Researcher: The target is a bacterial flavin reductase-like domain-containing protein: MQRKGNYSEAILTKYPEQVVIAMAKDASGKPNPITLGWTMITSGTPPMMAISVGRTRHSLEAIRGAGEFVIAFPSEDMADEALFYGTKSGRDMDKLKEFGAETVPAEKIDCVLLANAVANFECVLRAELTTGDHVIFAGEIVASHVNAQGKRRLYTLGSGYKMGGVSAKDE

The starting nanobody is: QVQLVESGGGLVQAEGSLRLSCLVSGDDIDDATVGWYRQAPGKQREFVARILPGGNPHYADSVRGRFTISKDNSKKTLYLQMGSLQPEDTAVYYCRLHNRESYWGQGTQVTVSS

Backbone model:
Amino acid sequence: MQRKGNYSEAILTKYPEQVVIAMAKDASGKPNPITLGWTMITSGTPPMMAISVGRTRHSLEAIRGAGEFVIAFPSEDMADEALFYGTKSGRDMDKLKEFGAETVPAEKIDCVLLANAVANFECVLRAELTTGDHVIFAGEIVASHVNAQGKRRLYTLGSGYKMGGVSAKDE
Amino acid sequence: QVQLVESGGGLVQAEGSLRLSCLVSGDDIDDATVGWYRQAPGKQREFVARILPGGNPHYADSVRGRFTISKDNSKKTLYLQMGSLQPEDTAVYYCRLHNRESYWGQGTQVTVSS
């Protein structure tokens, strides 16, 4: 049975939600990470993935300026790192250096990969769409990287930045 | 082999106009992301304008309203119409073709005198 509710009540049922870290070099040449939950696979052929970025964020201008970006799937070990990238602005600091992130150079695009992530996807910007207070950026995946260790992915489990892993049924 | 050749640069007075061209050989530009970047002396290369697949143009804030990007797919040519030029627009302008790889032209100098 359904009852009428408001948006704020209903949207809280979205958890657990995916977490990604999107990275692009900004105008100063430094890689700028942002933690996002608003992401989706948008194509299989070619493989494409999209992210939705707030219009006032430093990361929006970095992605537009570079025309390319990395999407990383953070591992469950990376909750503090993900929180840092999601709540601090790259306008005022080099967030990767400030956190002490372990990075390696990307293969195809001018950016970095997060060494401790479950996976990194190198994306070339192919489409963007303004949707209210956000811009959706869709990128074609031109290189993919998977952690050699069997790391499990980080999720947002509830409001207030409650982050962790999830288990399959009968685990 | 993909090659990009810019042309149309030169010396122009402040408030003047200039049109840059970029001829692409060795690939089509229909489904690629194409754009213009610039680098002033002592500065990092910065984004100016791009056209995404499907034809949507995007501009850096510093040039929005003054510059217009366009392309002709049949001629494999990318254009940048620059109006209301200021000394701060002085730079080497590079075109970029971004398919699965990034390809750059050698650049064309634009100099805006005060």
């Amino acid at each position: 049975m359904q009852r009428k509710g408001n948006y704020s009540e209903a949207i809280l049922t979205k958890y657990p939600e995916q977490v990604v870290i999107a990275m692009a070099k900004d105008a100063s040449g430094k890689p700028n990470p942002i933690t996002l939950g608003w992401t989706m696979i948008t194509s299989g052929t070619p493989p494409m993935m999209a992210i939705s970025v707030g219009r006032t964020r430093h990361s929006l201008e970095a992605i537009r300026g570079a025309g390319e970006f990395v999407i990383a799937f953070p591992s469950e070990d990376m909750a503090d790192e993900a929180l840092f990238y999601g709540t601090k602005s790259g306008r005022d600091m080099d967030k990767l250096k400030e956190f002490g992130a372990e990075t390696v150079p990307a293969e195809k695009i001018d950016c970095v990969l997060l060494a401790n992530a479950v996976a990194n996807f190198e994306c070339v910007l192919r489409a963007e769409l303004t949707t209210g207070d956000h811009v959706i950026f869709a990128g074609e995946i031109v290189a993919s990287h998977v952690n050699a260790q069997g790391k499990r992915r980080l999720y947002t489990l509830g409001s207030g930045y409650k982050m962790g892993g999830v288990s399959a049924k009968d685990e | 082999q993909v090659q990009l050749v810019e042309s149309g640069g030169g010396l122009v007075q402040a408030e003047g106009s200039l049109r840059l061209s970029c001829l692409v050989s060795g690939d089509d530009i229909d489904d690629a992301t194409v754009g213009w970047y610039r680098q002033a002396p002592g500065k990092q290369r910065e984004f100016v304008a791009r056209i995404l697949p499907g034809g949507n143009p995007h501009y850096a804030d510093s040039v929005r309203g003054r510059f217009t990007i366009s392309k002709d797919n049949s001629k494999k040519t990318l254009y940048l119409q620059m109006g209301s030029l200021q000394p701060e627009d002085t730079a080497v302008y590079y075109c970029r073709l971004h398919n699965r790889e990034s390809y750059w032209g050698q650049g064309t100098q634009v100099t805006v005198s005060s």

With each chain numbered sequentially, how does it sit?

Modeller: All structures and binding effects here are computed, not measured. The binder's T33, L52, P53, H98 and N99 meet the target strand at V124 to A127. Its Y37, R50 and R96 hydrogen-bond to the backbone of a target helix at R64 to A66. Binder R96, R100 and E101 form salt bridges with target E68, E140 and K108, respectively.

Researcher: What does H98->Q in CDR3 do?

Modeller: It scores above the start and becomes the parent. Glutamine keeps the hydrogen bonds to target E68 and R126 and still touches V124. Binder R50 gains helix contacts while Y37 loses them, so the benefit may come from a shift in seating.

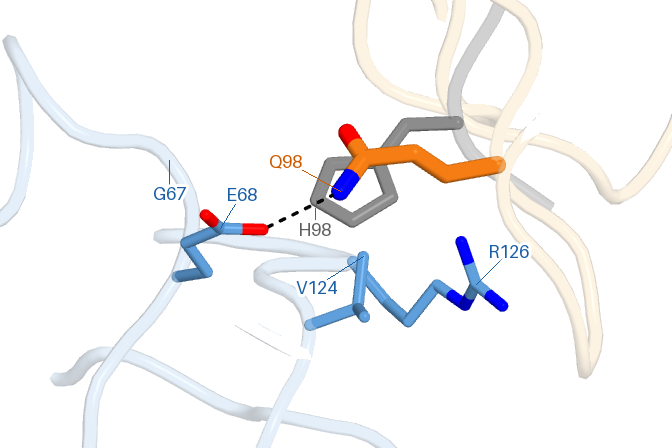
H98->Q, with the old side chain gray, the new one orange, and target G67, E68, V124 and R126 blue. Throughout, dashed lines are the polar contacts of just the one model drawn; only those that persist from model to model count as bonds in the text.

Researcher: And L52->W/N99->R, in CDR2 and CDR3?

Modeller: That mutant scores far below the parent, with no reliable placement. Leucine lay against target L125 to A127, and asparagine's backbone bonded to R126. Crowding or repulsion from R126 could be responsible, but the substitutions cannot be separated.

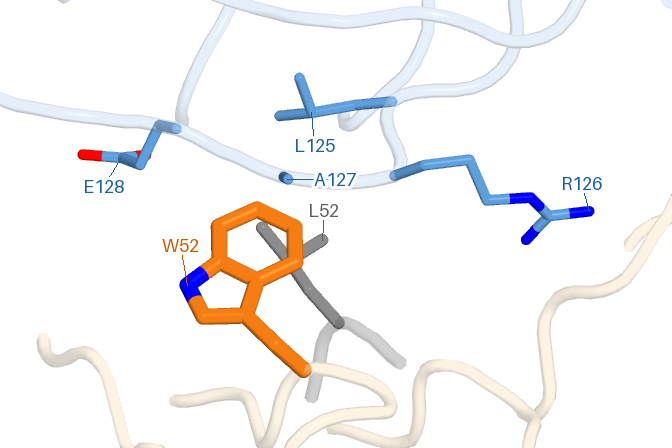
L52->W beside target L125 to E128.

Researcher: What about A32->V in CDR1?

Modeller: It scores level with the parent and is not kept. Either side chain only grazes target R126, so the added bulk seems to find little use.

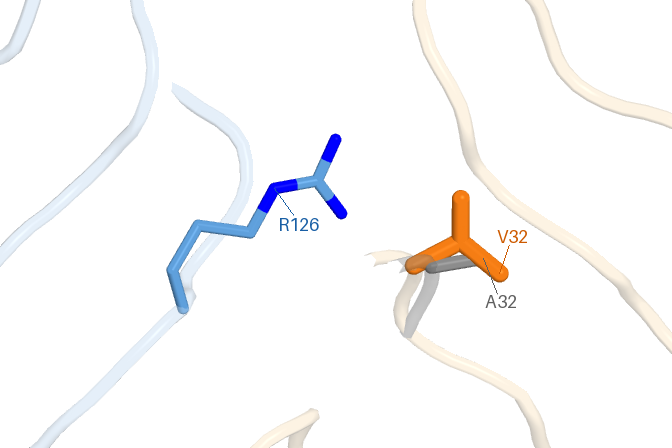
A32->V near target R126.

Researcher: How does R50->F/P53->D in CDR2 fare?

Modeller: Far below the parent, and its position is uncertain. Arginine hydrogen-bonded to the target backbone at R64 to A66, which a phenyl ring cannot do, and proline rested on target R126. Either loss could matter.

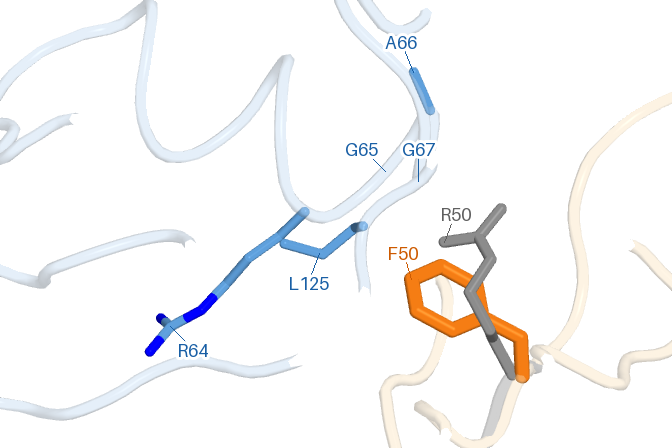
R50->F, overlaid on the parent's pose, with target R64 to G67 and L125.

Researcher: And L52->I/R100->P, in CDR2 and CDR3?

Modeller: This also scores far below the parent, without a dependable pose. Proline gives up arginine's salt bridge to target E140 and its bonds to the I141 and V142 backbone, while isoleucine reshapes the strand contact. This pair alone cannot apportion the damage.

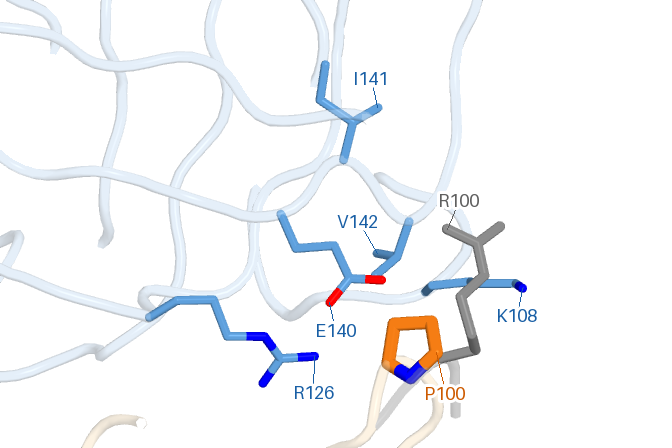
R100->P, overlaid on the parent's pose, with target K108 and E140 to V142.

Researcher: What happens with H58->S/N99->G, in the same loops?

Modeller: It scores above the parent, and both substitutions carry forward. Serine drops histidine's contacts with target R64 and E128, while glycine keeps the backbone bond to R126. Binder Y37 regains its helix bonds as R50 sheds some. Neither substitution can be credited alone.

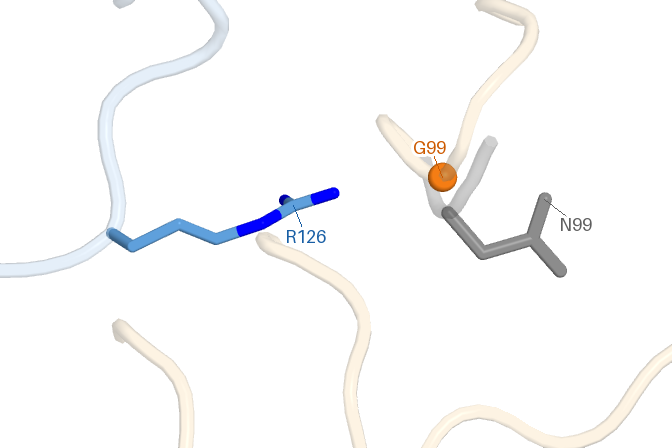
N99->G beside target R126.

Researcher: What about R50->Q?

Modeller: The mutant falls far below the parent, although glutamine still bonds to the backbone of target R64. Binder Y37 loses its bond to target A66, and binder D61 approaches the like-charged target E61. Arginine's charge or reach may matter, but the contacts only partly explain the drop.

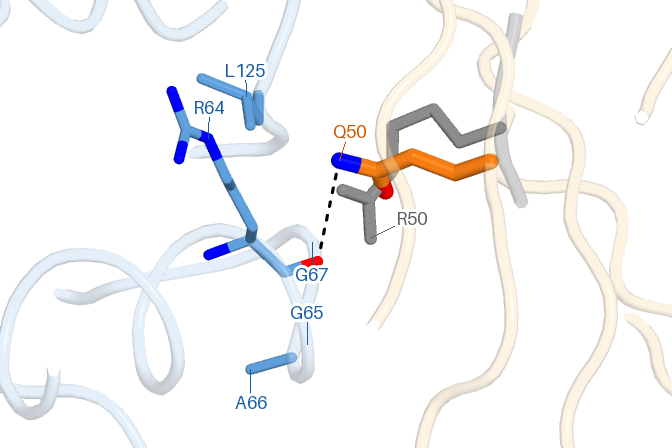
R50->Q with target R64 to G67 and L125.

Researcher: And G99->A?

Modeller: It scores about the same as the parent, so glycine stays. The bond to target R126 uses the binder's backbone, which alanine supplies equally well.

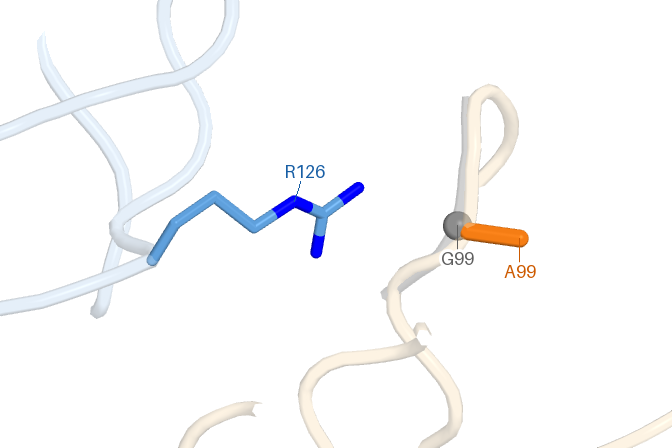
G99->A beside target R126.

Researcher: How about R96->Y in CDR3?

Modeller: That scores far below the parent, with no convincing placement. Arginine paired with target E68 and bonded to the A66 backbone. Neutral tyrosine cannot form that salt bridge, which probably helps anchor the binder.

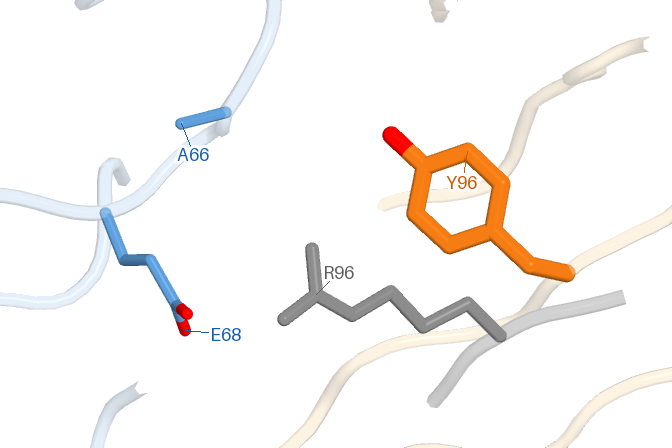
R96->Y with target A66 and E68.

Researcher: And R50->S/R96->G?

Modeller: It lands far below the parent, and no pose is trustworthy. These small residues presumably cannot reach the target's R64 and A66 backbone, and neither complements E68. That fits the cost of replacing either arginine separately.

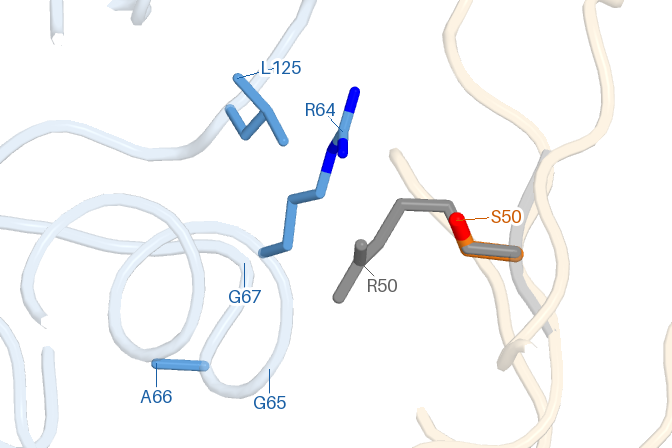
R50->S, overlaid on the parent's pose, with target R64 to G67 and L125.

Researcher: What does L52->I do alone?

Modeller: It scores far below the parent. Isoleucine still meets target R126 and A127 but loses L125, suggesting that branching near the backbone fits this strand poorly. The earlier drop with R100->P therefore need not have come from proline.

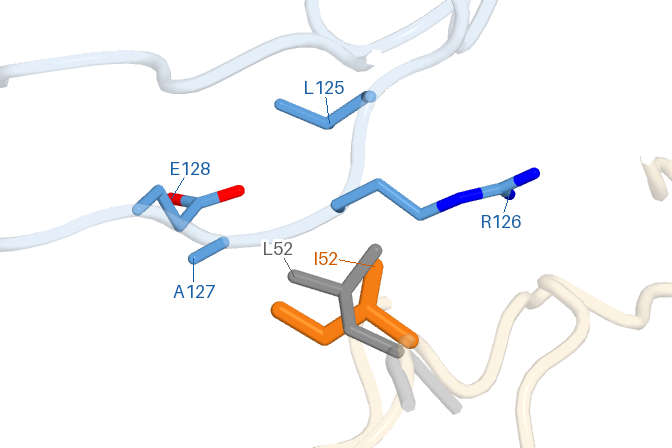
L52->I with target L125 to E128.

Researcher: And L52->F?

Modeller: This one scores above the parent and replaces it. Phenylalanine covers target L125 to A127, as leucine did, and extends to E128. A flat ring of this size seems to suit the strand. Binder S58 also gains a hydrogen bond to target E128, and binder F47 leans on target R64.

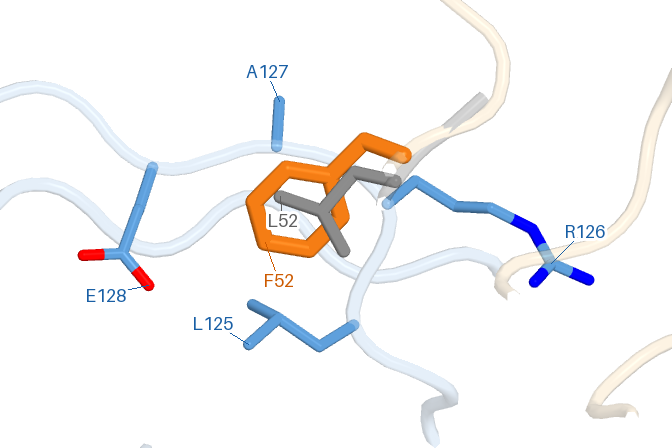
L52->F with target L125 to E128.

Researcher: What about F52->Y/Q98->D?

Modeller: The pair scores far below the parent. Tyrosine keeps the packing and adds a hydrogen bond to target E128. Aspartate loses the bond glutamine now makes to the target G67 backbone and puts negative charge near E68, while binder R96 lets go of target A66. Repulsion is a plausible cause, though aspartate is not isolated.

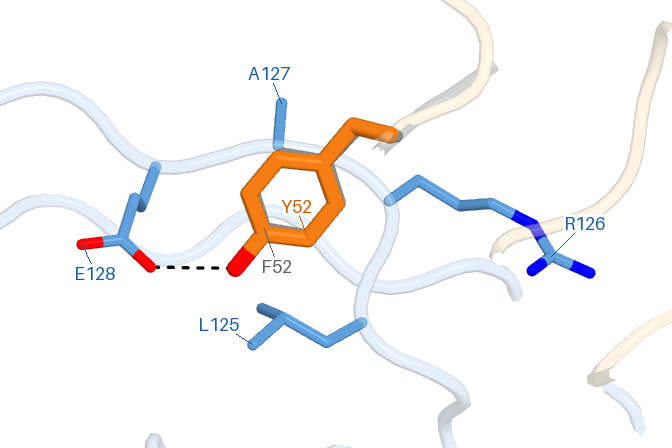
F52->Y with target L125 to E128.

Researcher: How does G99->H compare?

Modeller: It scores on a par with the parent, which stays. The backbone bond to target R126 persists, and the ring adds no contact.

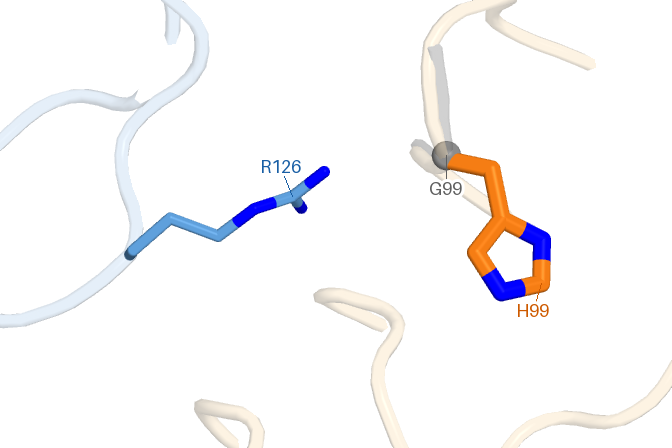
G99->H beside target R126.

Researcher: And R50->K/F52->I?

Modeller: Far below the parent, with no settled pose. Lysine keeps the charge but lacks the guanidinium group of the arginine that bonded to target R64. Isoleucine removes the ring from the strand and is already costly in place of leucine, so lysine's own effect is unclear.

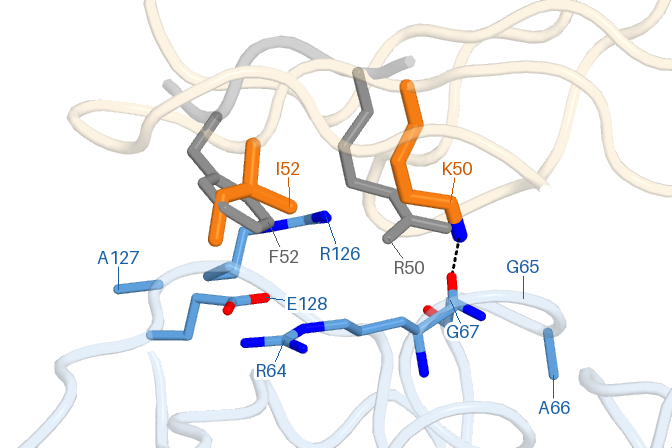
R50->K/F52->I with target R64 to G67 and R126 to E128.

Researcher: What about E101->D in CDR3?

Modeller: It scores much like the parent and is not adopted. The shorter acid no longer rests against target K108 but keeps the salt bridge, so that packing appears dispensable.

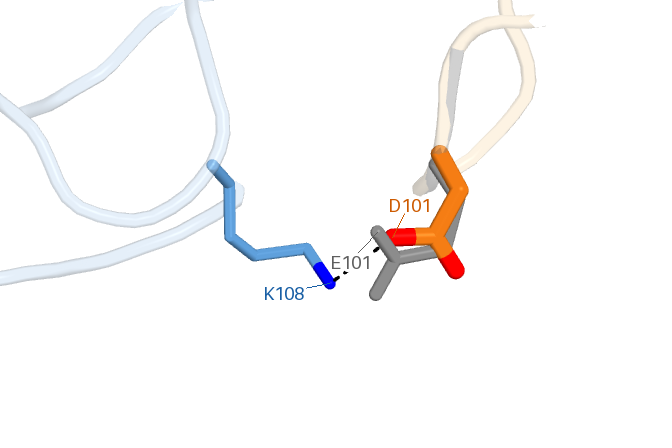
E101->D beside target K108.

Researcher: And A32->T/R100->D?

Modeller: They score about even with the parent, which is retained. Threonine, like alanine, only brushes target R126. Aspartate still touches target V142 but loses the bond to its backbone and faces E140 with a like charge. Binder E101 also loses its salt bridge. The contacts would suggest a penalty, so this edge may contribute little.

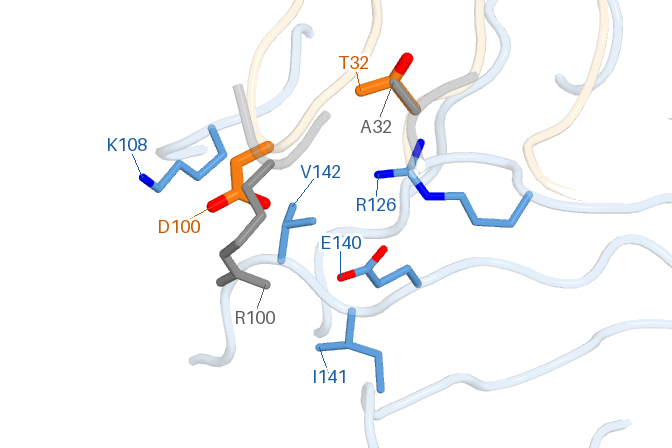
A32->T/R100->D with target K108, R126 and E140 to V142.

Researcher: Which design is best overall?

Modeller: The one carrying L52->F/H58->S/H98->Q/N99->G scores far above the start, with a confidently predicted interface. Its sequence is: QVQLVESGGGLVQAEGSLRLSCLVSGDDIDDATVGWYRQAPGKQREFVARIFPGGNPSYADSVRGRFTISKDNSKKTLYLQMGSLQPEDTAVYYCRLQGRESYWGQGTQVTVSS

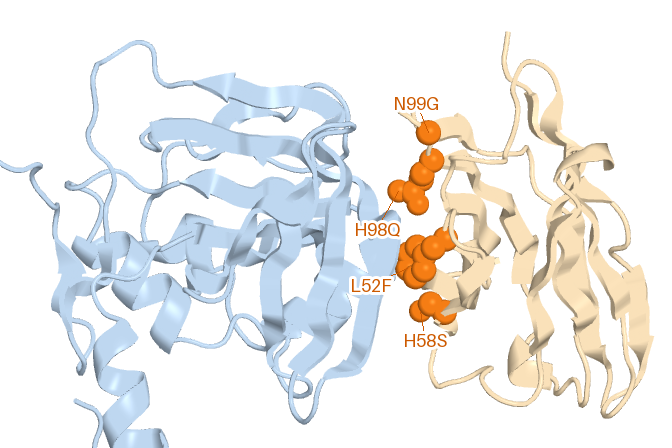
The final complex, with the target pale blue, the binder pale orange and the changed side chains as orange spheres.

Researcher: What does this target want from a binder?

Modeller: The predictions favor arginine at binder positions 50 and 96, reaching the target's helix backbone and E68, and phenylalanine at 52, lying along target L125 to E128. They favor glutamine at binder position 98, and serine at 58 together with glycine at 99.

Binder position 99 works through its backbone and also accepts alanine or histidine, while 32 and 101 tolerate the modest changes tried. Even R100->D, alongside A32->T, makes little difference, so a modelled salt bridge need not be an important one.

The predictions argue against replacing R50 or R96 and against isoleucine at 52. Tryptophan at 52 and an acid at 98, near target E68, are also suspect, though each appears only alongside another substitution.